Researcher: How does a nanobody grip a mostly helical surface where a tryptophan and greasy side chains lie beside charged and polar groups? The target is a DUF3848 domain-containing protein from Blautia, possibly just one domain of it.

Target sequence: MRLEKKLEEDYERMKQGYLLRGPEEIFRLSSEISWKVQIYQYCKRYAGAIEQIPELEEKLLSLDNLLEDVYGYLDGLKMLEQSIEWDMLIWLDSQMSTIRDTYGLT

Starting nanobody: EVQLVESGGGLVQPGGSLRLSCAASGYTGSIVMMGWYRQAPGKGREFVAAISLHGLTVYADSVKGRFTISRDNSKNTVYLQMNSLRAEDTAVYYCAAQLSYSNPLLYWGQGTQVTVSS

Structure prediction before any mutation:
């Protein structure tokens, strides 16, 4: 599936980027790495549902690295850490809102 | 000052069903996210289900396939249909709402008790 392939490619690029930084930086960044792994796991679990919404799928496919973009959004908002499910749904719905406002879709 | 009021809790036998409702008042805009958390005695509050303004849904693994979340945006009301209830579903169920995408503050209801007992 197109989205699952992108998720694996984005995950591998993210992982290799961290490995190049060395062990001290990986340890320092462990919290953010954990969040990005959780974002990956959520997207992998719900890829089938996302694919049922073509405009949302195309938005996600257009991002250079989906995991980095979602993390930046959530980190910037200081989102609640009690539920990855809540946080991911907020981000996904915000993307739907942006798409529909831009193109006036009903 | 948004207020969330839950209803629909009660005592039910295993395998039974309940439908929870949560109405938001004191806010006239569109609420971007509504959902449910629950807390069993001696445990932390855990996520159950959520539904977004655009109708996206997510469920905790422990309830998927048994619980269905829905909302009526015209009433700012969220519902949780709970089927095939088990003893481990016993908890206080809390409604939660997030008013905007850019403000992570959650508003909470006072909770409604659900007890599943033979």
């Amino acid at each position: 599936m197109r989205l699952e392939k992108k998720l694996e490619e984005d995950y591998e690029r993210m992982k290799q980027g961290y490995l190049l930084r060395g062990p001290e930086e990986i340890f320092r960044l462990s919290s953010e790495i954990s969040w990005k792994v959780q974002i990956y796991q959520y997207c992998k679990r719900y890829a089938g549902a996302i694919e049922q919404i073509p405009e949302l799928e195309e938005k996600l496919l257009s991002l250079d690295n989906l995991l980095e973009d979602v993390y930046g959004y959530l980190d910037g908002l200081k989102m609640l850490e009690q539920s990855i499910e809540w946080d991911m749904l907020i981000w996904l719905d915000s993307q739907m809102s942006t798409i529909r406002d831009t193109y006036g879709l009903t | 000052e948004v207020q969330l009021v839950e209803s629909g809790g009660g005592l039910v036998q295993p395998g039974g069903s309940l439908r929870l409702s949560c109405a938001a008042s004191g806010y006239t805009g569109s609420i971007v996210m509504m959902g449910w958390y629950r807390q069993a005695p001696g445990k932390g509050r855990e996520f159950v289900a959520a539904i977004s303004l655009h109708g996206l849904t997510v469920y905790a693994d422990s309830v998927k396939g048994r619980f269905t979340i829905s909302r009526d945006n015209s009433k700012n009301t969220v519902y949780l249909q709970m089927n095939s209830l088990r003893a481990e579903d016993t908890a206080v169920y809390y409604c939660a709402a997030q008013l905007s995408y850019s403000n992570p503050l959650l508003y909470w209801g006072q909770g409604t008790q659900v007890t599943v007992s033979s």

Modeller: It has to cover the greasy parts while giving buried polar groups partners. The structures and binding effects here are predictions, not measurements. Every edit is to the binder, whose numbering is sequential rather than an antibody scheme.

Researcher: The first trial pairs V58I with Y101R. In CDR2, Val58 rests on the target's Tyr46, Glu85 and Leu89. In CDR3, Tyr101 hydrogen-bonds to target Asp93 and, through its backbone, Tyr73, and lies against Ser94 and Ser97. Is the pair positive, negative or null for affinity?

Modeller: Negative, most likely. Ile58 trades target Tyr46 for Tyr42. Arg101 forms a salt bridge with Asp93 but loses the bond to Tyr73. A charge pair may not replace a fitted ring, though either edit could be responsible.

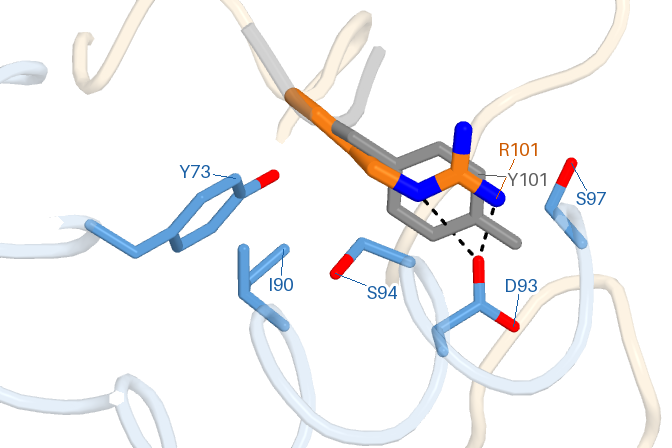
Y101R beside target Tyr73, Ile90, Asp93, Ser94 and Ser97, with the old side chain gray, the new one orange and target residues blue. Dashes in these pictures mark polar contacts in a single prediction; the text goes by what most predictions agree on, which may be fewer bonds.

Researcher: His54 in CDR2 hydrogen-bonds to target Asp93 and touches Met96, Ser97 and Arg100. Would H54N hurt the binder's grip?

Modeller: No, predicted binding holds steady, so the start remains the current lead. Asn54 keeps Asp93 and adds hydrogen bonds to Ser97 and Arg100, while binder Tyr59 loses its backbone bond to target Tyr46. The new bonds may gain little because those groups could already bond to water.

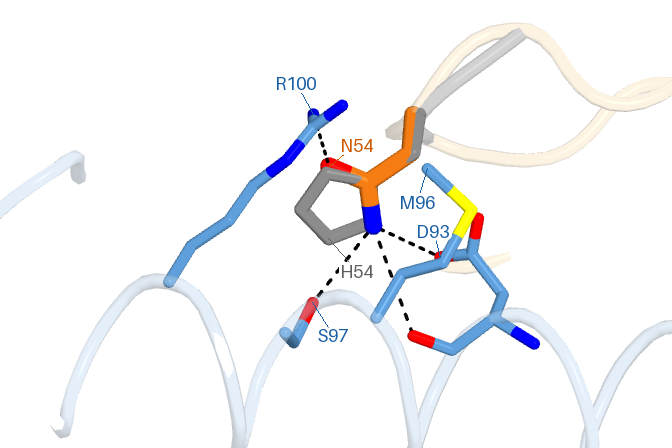
H54N with target Asp93, Met96, Ser97 and Arg100.

Researcher: Gln98 in CDR3 hydrogen-bonds to target Trp86 and packs against it and Ile90. Up, down or flat after Q98F?

Modeller: Down, in the prediction. Phe98 touches Met79 and Ile90 but leaves Trp86. Phenylalanine cannot accept the tryptophan's hydrogen bond as an amide can, and the extra greasy surface apparently fails to compensate.

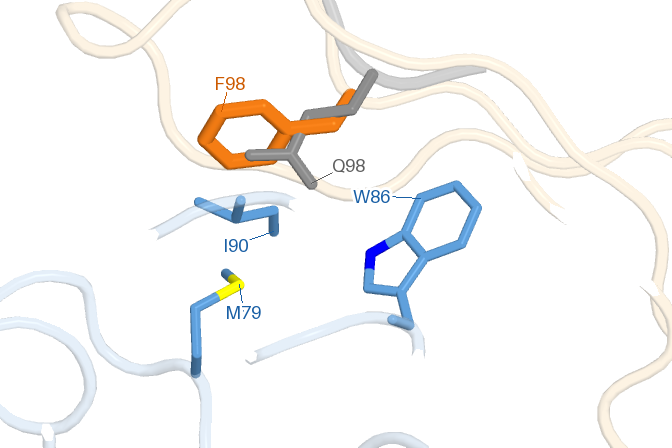
Q98F with target Met79, Trp86 and Ile90.

Researcher: Leu106 in CDR3 lies against target Leu80 and Trp86. Can L106V be regarded as beneficial?

Modeller: No, it is expected to be inconsequential. The shorter valine only grazes Trp86, and binder Phe47 also loses touch with that ring. These contacts seem to contribute little.

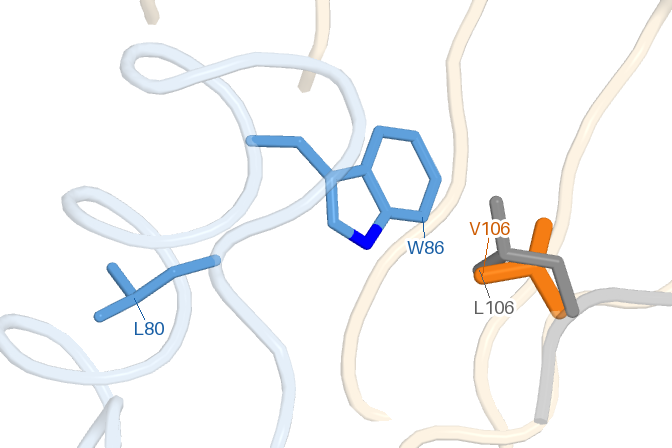
L106V with target Leu80 and Trp86.

Researcher: Gly35 in CDR1 scarcely reaches target Trp86, while Tyr101 bonds to target Tyr73 and Asp93. How do you rate G35A with Y101K?

Modeller: Probably negative. Ala35 meets Trp86, but binder Phe47 and Ala50 lose contact with it. Lys101 has none of the tyrosine's hydrogen bonds and only skims the target. Crowding by the new methyl, the missing bonds, or both could explain it.

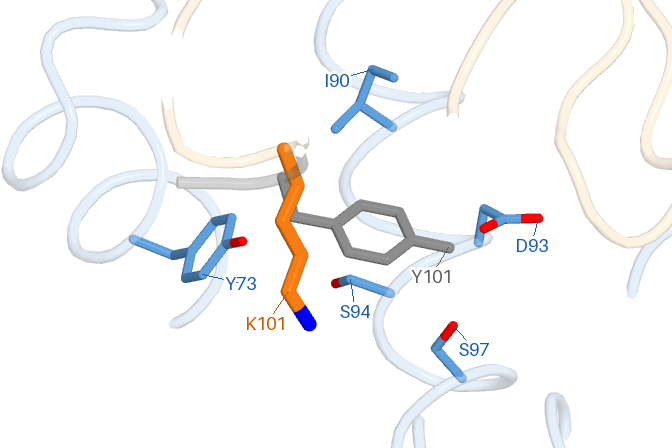
Y101K with target Tyr73, Ile90, Asp93, Ser94 and Ser97.

Researcher: Met33 in CDR1 sits on target Trp86, Leu89 and Ile90, and Ser102 in CDR3 just brushes target Leu77. Would M33K with S102V hurt the grip?

Modeller: Yes, predicted binding weakens sharply. No reliable bound arrangement emerges, so there are no new contacts to read. Burying lysine's charge in a hydrophobic patch is a plausible cause, but the valine cannot be cleared.

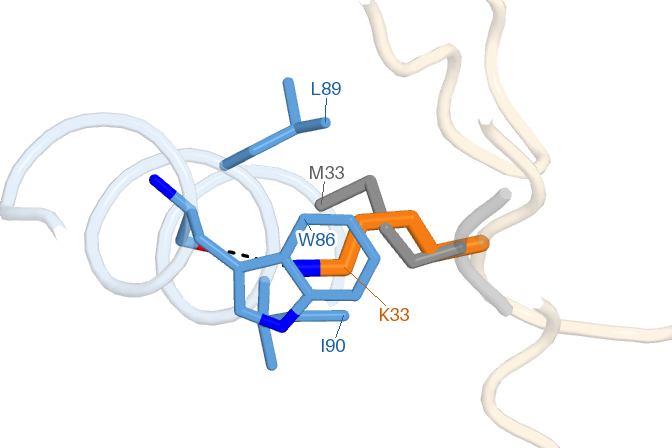
M33K with target Trp86, Leu89 and Ile90.

Researcher: Ser52 in CDR2 hydrogen-bonds to target Asp93 and touches Leu89. Is binding up, down or flat after S52N?

Modeller: Far down, by prediction, and the complex is again too uncertain to interpret. Asparagine can also donate hydrogen bonds, so I suspect size: the space beside Asp93 may fit a hydroxyl but not an amide.

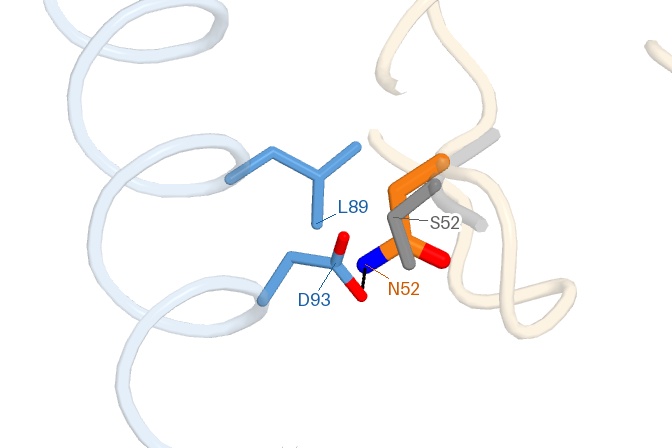
S52N with target Leu89 and Asp93.

Researcher: Binder Ser102 has only that faint contact with target Leu77. Is S102P beneficial?

Modeller: No, it is predicted to be detrimental. Proline's contact is equally faint, but neighbouring Tyr101 stops packing against target Ser97. Proline restricts the backbone and removes its NH, which may disturb how the loop presents the tyrosine.

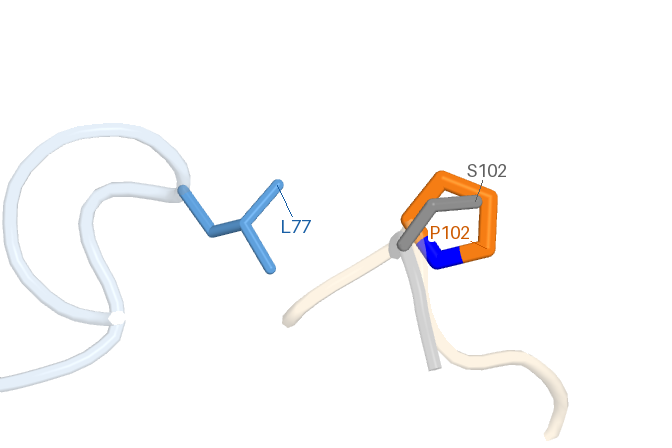
S102P with target Leu77.

Researcher: How would you rate S102N, replacing the same serine near target Leu77?

Modeller: Null, most likely. Asn102 hardly reaches target Tyr73 and Leu77. That fits an exposed position where backbone freedom matters more than a small polar side chain's identity.

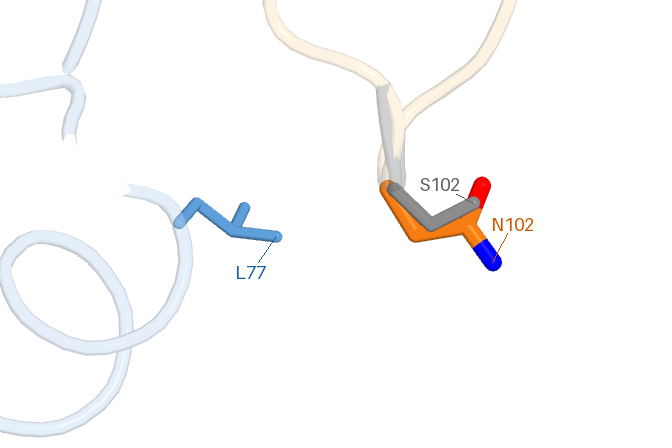
S102N with target Leu77.

Researcher: Take M33L with S102R, changing the methionine on target Trp86, Leu89 and Ile90 and the serine near Leu77. Would that hurt the grip?

Modeller: No, it is predicted to improve it, and both edits enter the current lead. Leu33 covers the same patch, Arg102 lightly touches target Tyr73 and Leu77, and binder Pro104 gains a backbone hydrogen bond to target Gln82. Leucine may fill the space with less flexibility to lose, or arginine may suit the net negative target. Neither can take the credit alone.

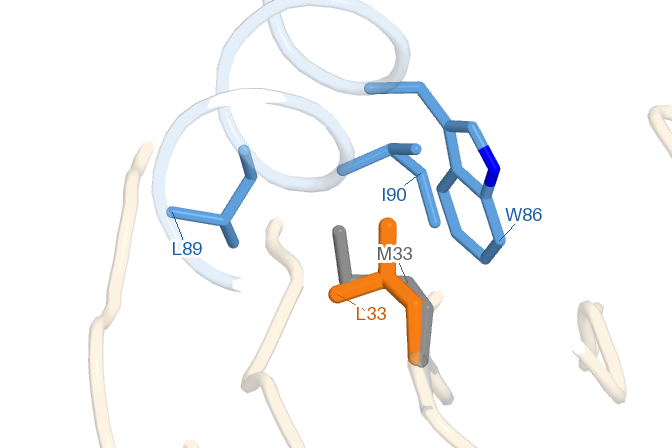
M33L with target Trp86, Leu89 and Ile90.

Researcher: Pro104 in CDR3 now has that bond to target Gln82 and rests on Met79. Up, down or flat after P104L?

Modeller: The computed effect is down. Leu104 spreads across target Leu77, Lys78 and Met79, but the Gln82 bond disappears. Proline's rigidity may hold this stretch in a useful shape.

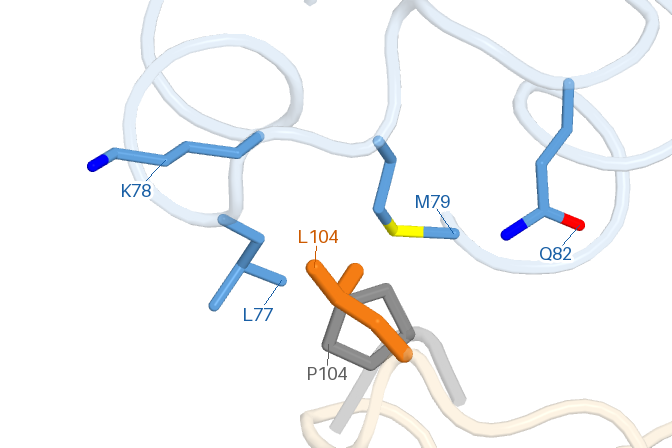
P104L with target Leu77, Lys78, Met79 and Gln82.

Researcher: Binder His54 and Tyr101 both hydrogen-bond to target Asp93 and touch Ser97. Can H54N with Y101N be considered beneficial?

Modeller: No, the pair is expected to be detrimental. Asn54 bonds as it did before, while Asn101 keeps the backbone bond to Tyr73 but loses Asp93 and Ser97. H54N alone is neutral on the earlier lead, which points to the missing tyrosine, asparagine probably being too short.

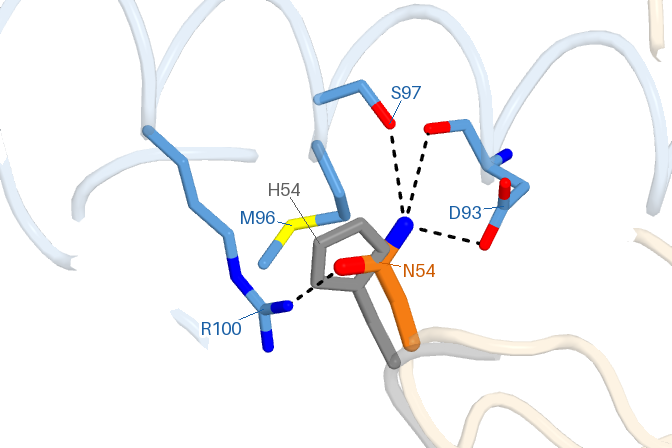
H54N with target Asp93, Met96, Ser97 and Arg100.

Researcher: In the current lead, Leu106 touches target Gln82 and Trp86. Is L106E positive, negative or null?

Modeller: Probably null. Glu106 hydrogen-bonds to Trp86, but binder Phe47 loses that ring and Pro104 loses its Gln82 bond. The changes may cancel, and tolerance of a charge suggests that water reaches this position.

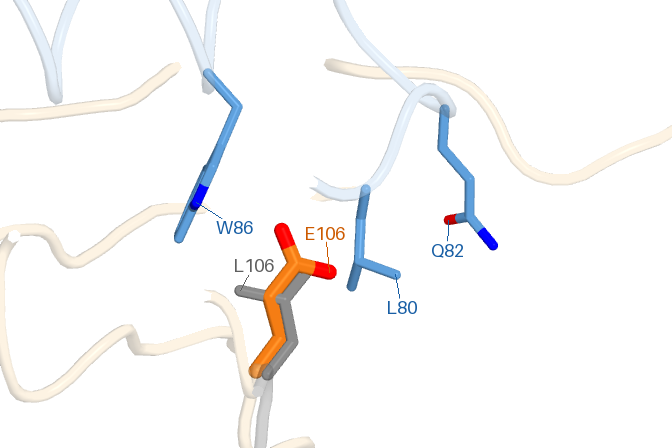
L106E with target Leu80, Gln82 and Trp86.

Researcher: Binder Val58 now lies against target Tyr42, Tyr46, Glu85 and Leu89. Would V58T weaken the hold?

Modeller: No, modelled binding improves, and Thr58 joins the current lead. It keeps those neighbours and hydrogen-bonds to Tyr42, although binder Ser52 and Leu56 slip off Leu89. Threonine has nearly valine's shape, so it probably gains by adding a polar partner without adding bulk.

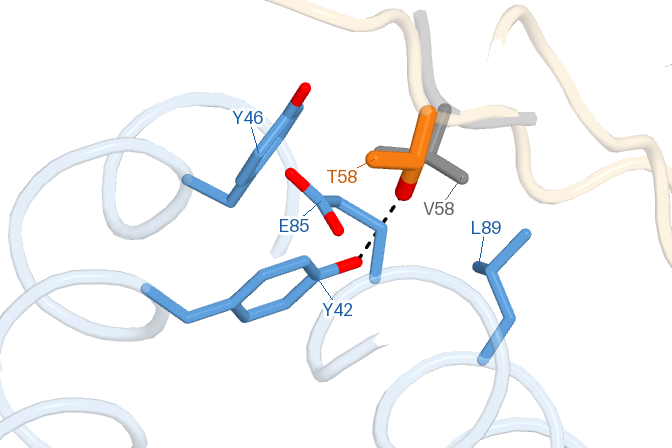
V58T with target Tyr42, Tyr46, Glu85 and Leu89.

Researcher: Binder Leu33 covers target Trp86, Leu89 and Ile90. Up, down or flat after L33F?

Modeller: Steeply down, the prediction says. Phe33 keeps those contacts and reaches Asp93, but binder Tyr101 loses its bonds to Tyr73 and to the Asp93 backbone. The ring seems too bulky, disturbing the polar contacts next door.

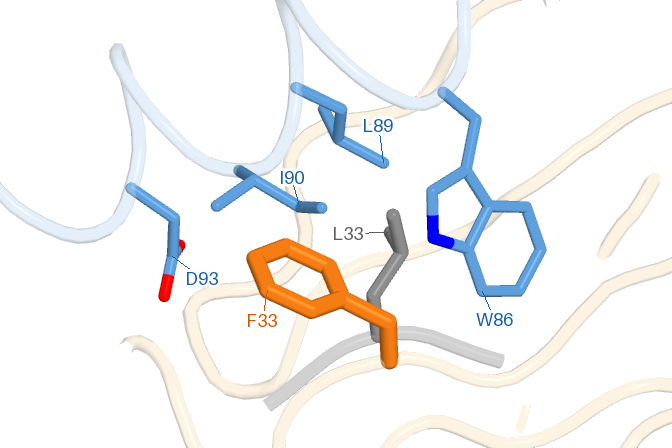
L33F with target Trp86, Leu89, Ile90 and Asp93.

Researcher: Ala97 in CDR3 makes only glancing contact with target Trp86. Is A97L beneficial?

Modeller: No, it should be inconsequential for predicted binding. Leucine gets no better purchase on Trp86, perhaps because this side chain points away from the target.

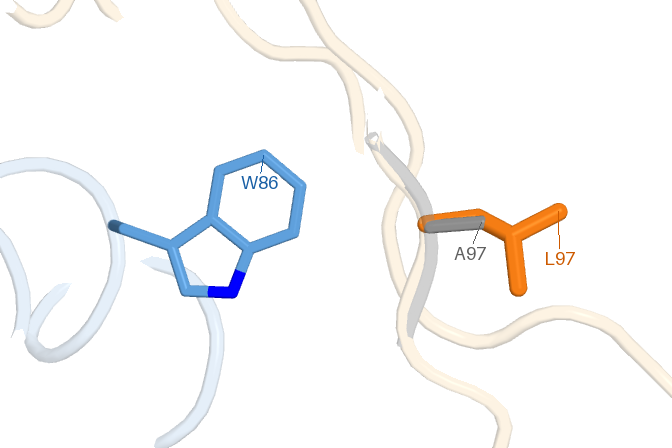
A97L with target Trp86.

Researcher: How do you rate L106M, replacing the leucine against target Gln82 and Trp86?

Modeller: Null, most likely. Methionine keeps the same contacts. Together with valine and glutamate, it suggests an undemanding position.

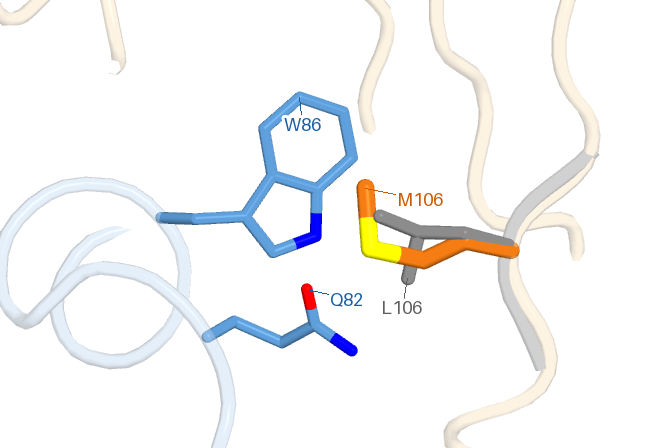
L106M with target Gln82 and Trp86.

Researcher: Which design comes out best overall?

Modeller: The one carrying M33L, V58T and S102R. It is predicted to bind far better than the start, with a confidently modelled interface.

Final nanobody: EVQLVESGGGLVQPGGSLRLSCAASGYTGSIVLMGWYRQAPGKGREFVAAISLHGLTTYADSVKGRFTISRDNSKNTVYLQMNSLRAEDTAVYYCAAQLSYRNPLLYWGQGTQVTVSS

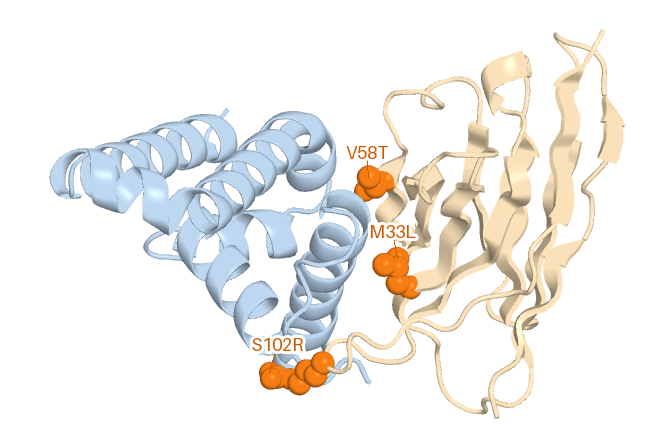
The whole final complex, with the target pale blue, the binder pale orange and side chains that differ from the start as orange spheres.

Researcher: What does this target want from a binder?

Modeller: The predictions favor a snug cover over target Trp86, Leu89 and Ile90, with a medium-sized hydrophobic residue such as leucine at binder position 33 and Gln98 hydrogen-bonding to the tryptophan. Binder Tyr37, Phe47, Ala50 and Ala96 also surround that ring, though no trial changes them.

Around target Asp93, they favor small Ser52, histidine or asparagine at binder position 54, and Tyr101, although every replacement of that tyrosine comes with another edit. Binder Thr58 supplies a compact hydroxyl for target Tyr42, and Pro104 is preferred to leucine beside target Met79. Binder positions 97 and 106 look tolerant.

They disfavor an aromatic ring and probably a charge at binder position 33, a larger side chain at 52, phenylalanine at 98 and proline at 102. Overall, they favor edits that preserve the fit around target Trp86 and Asp93 over those that simply add surface.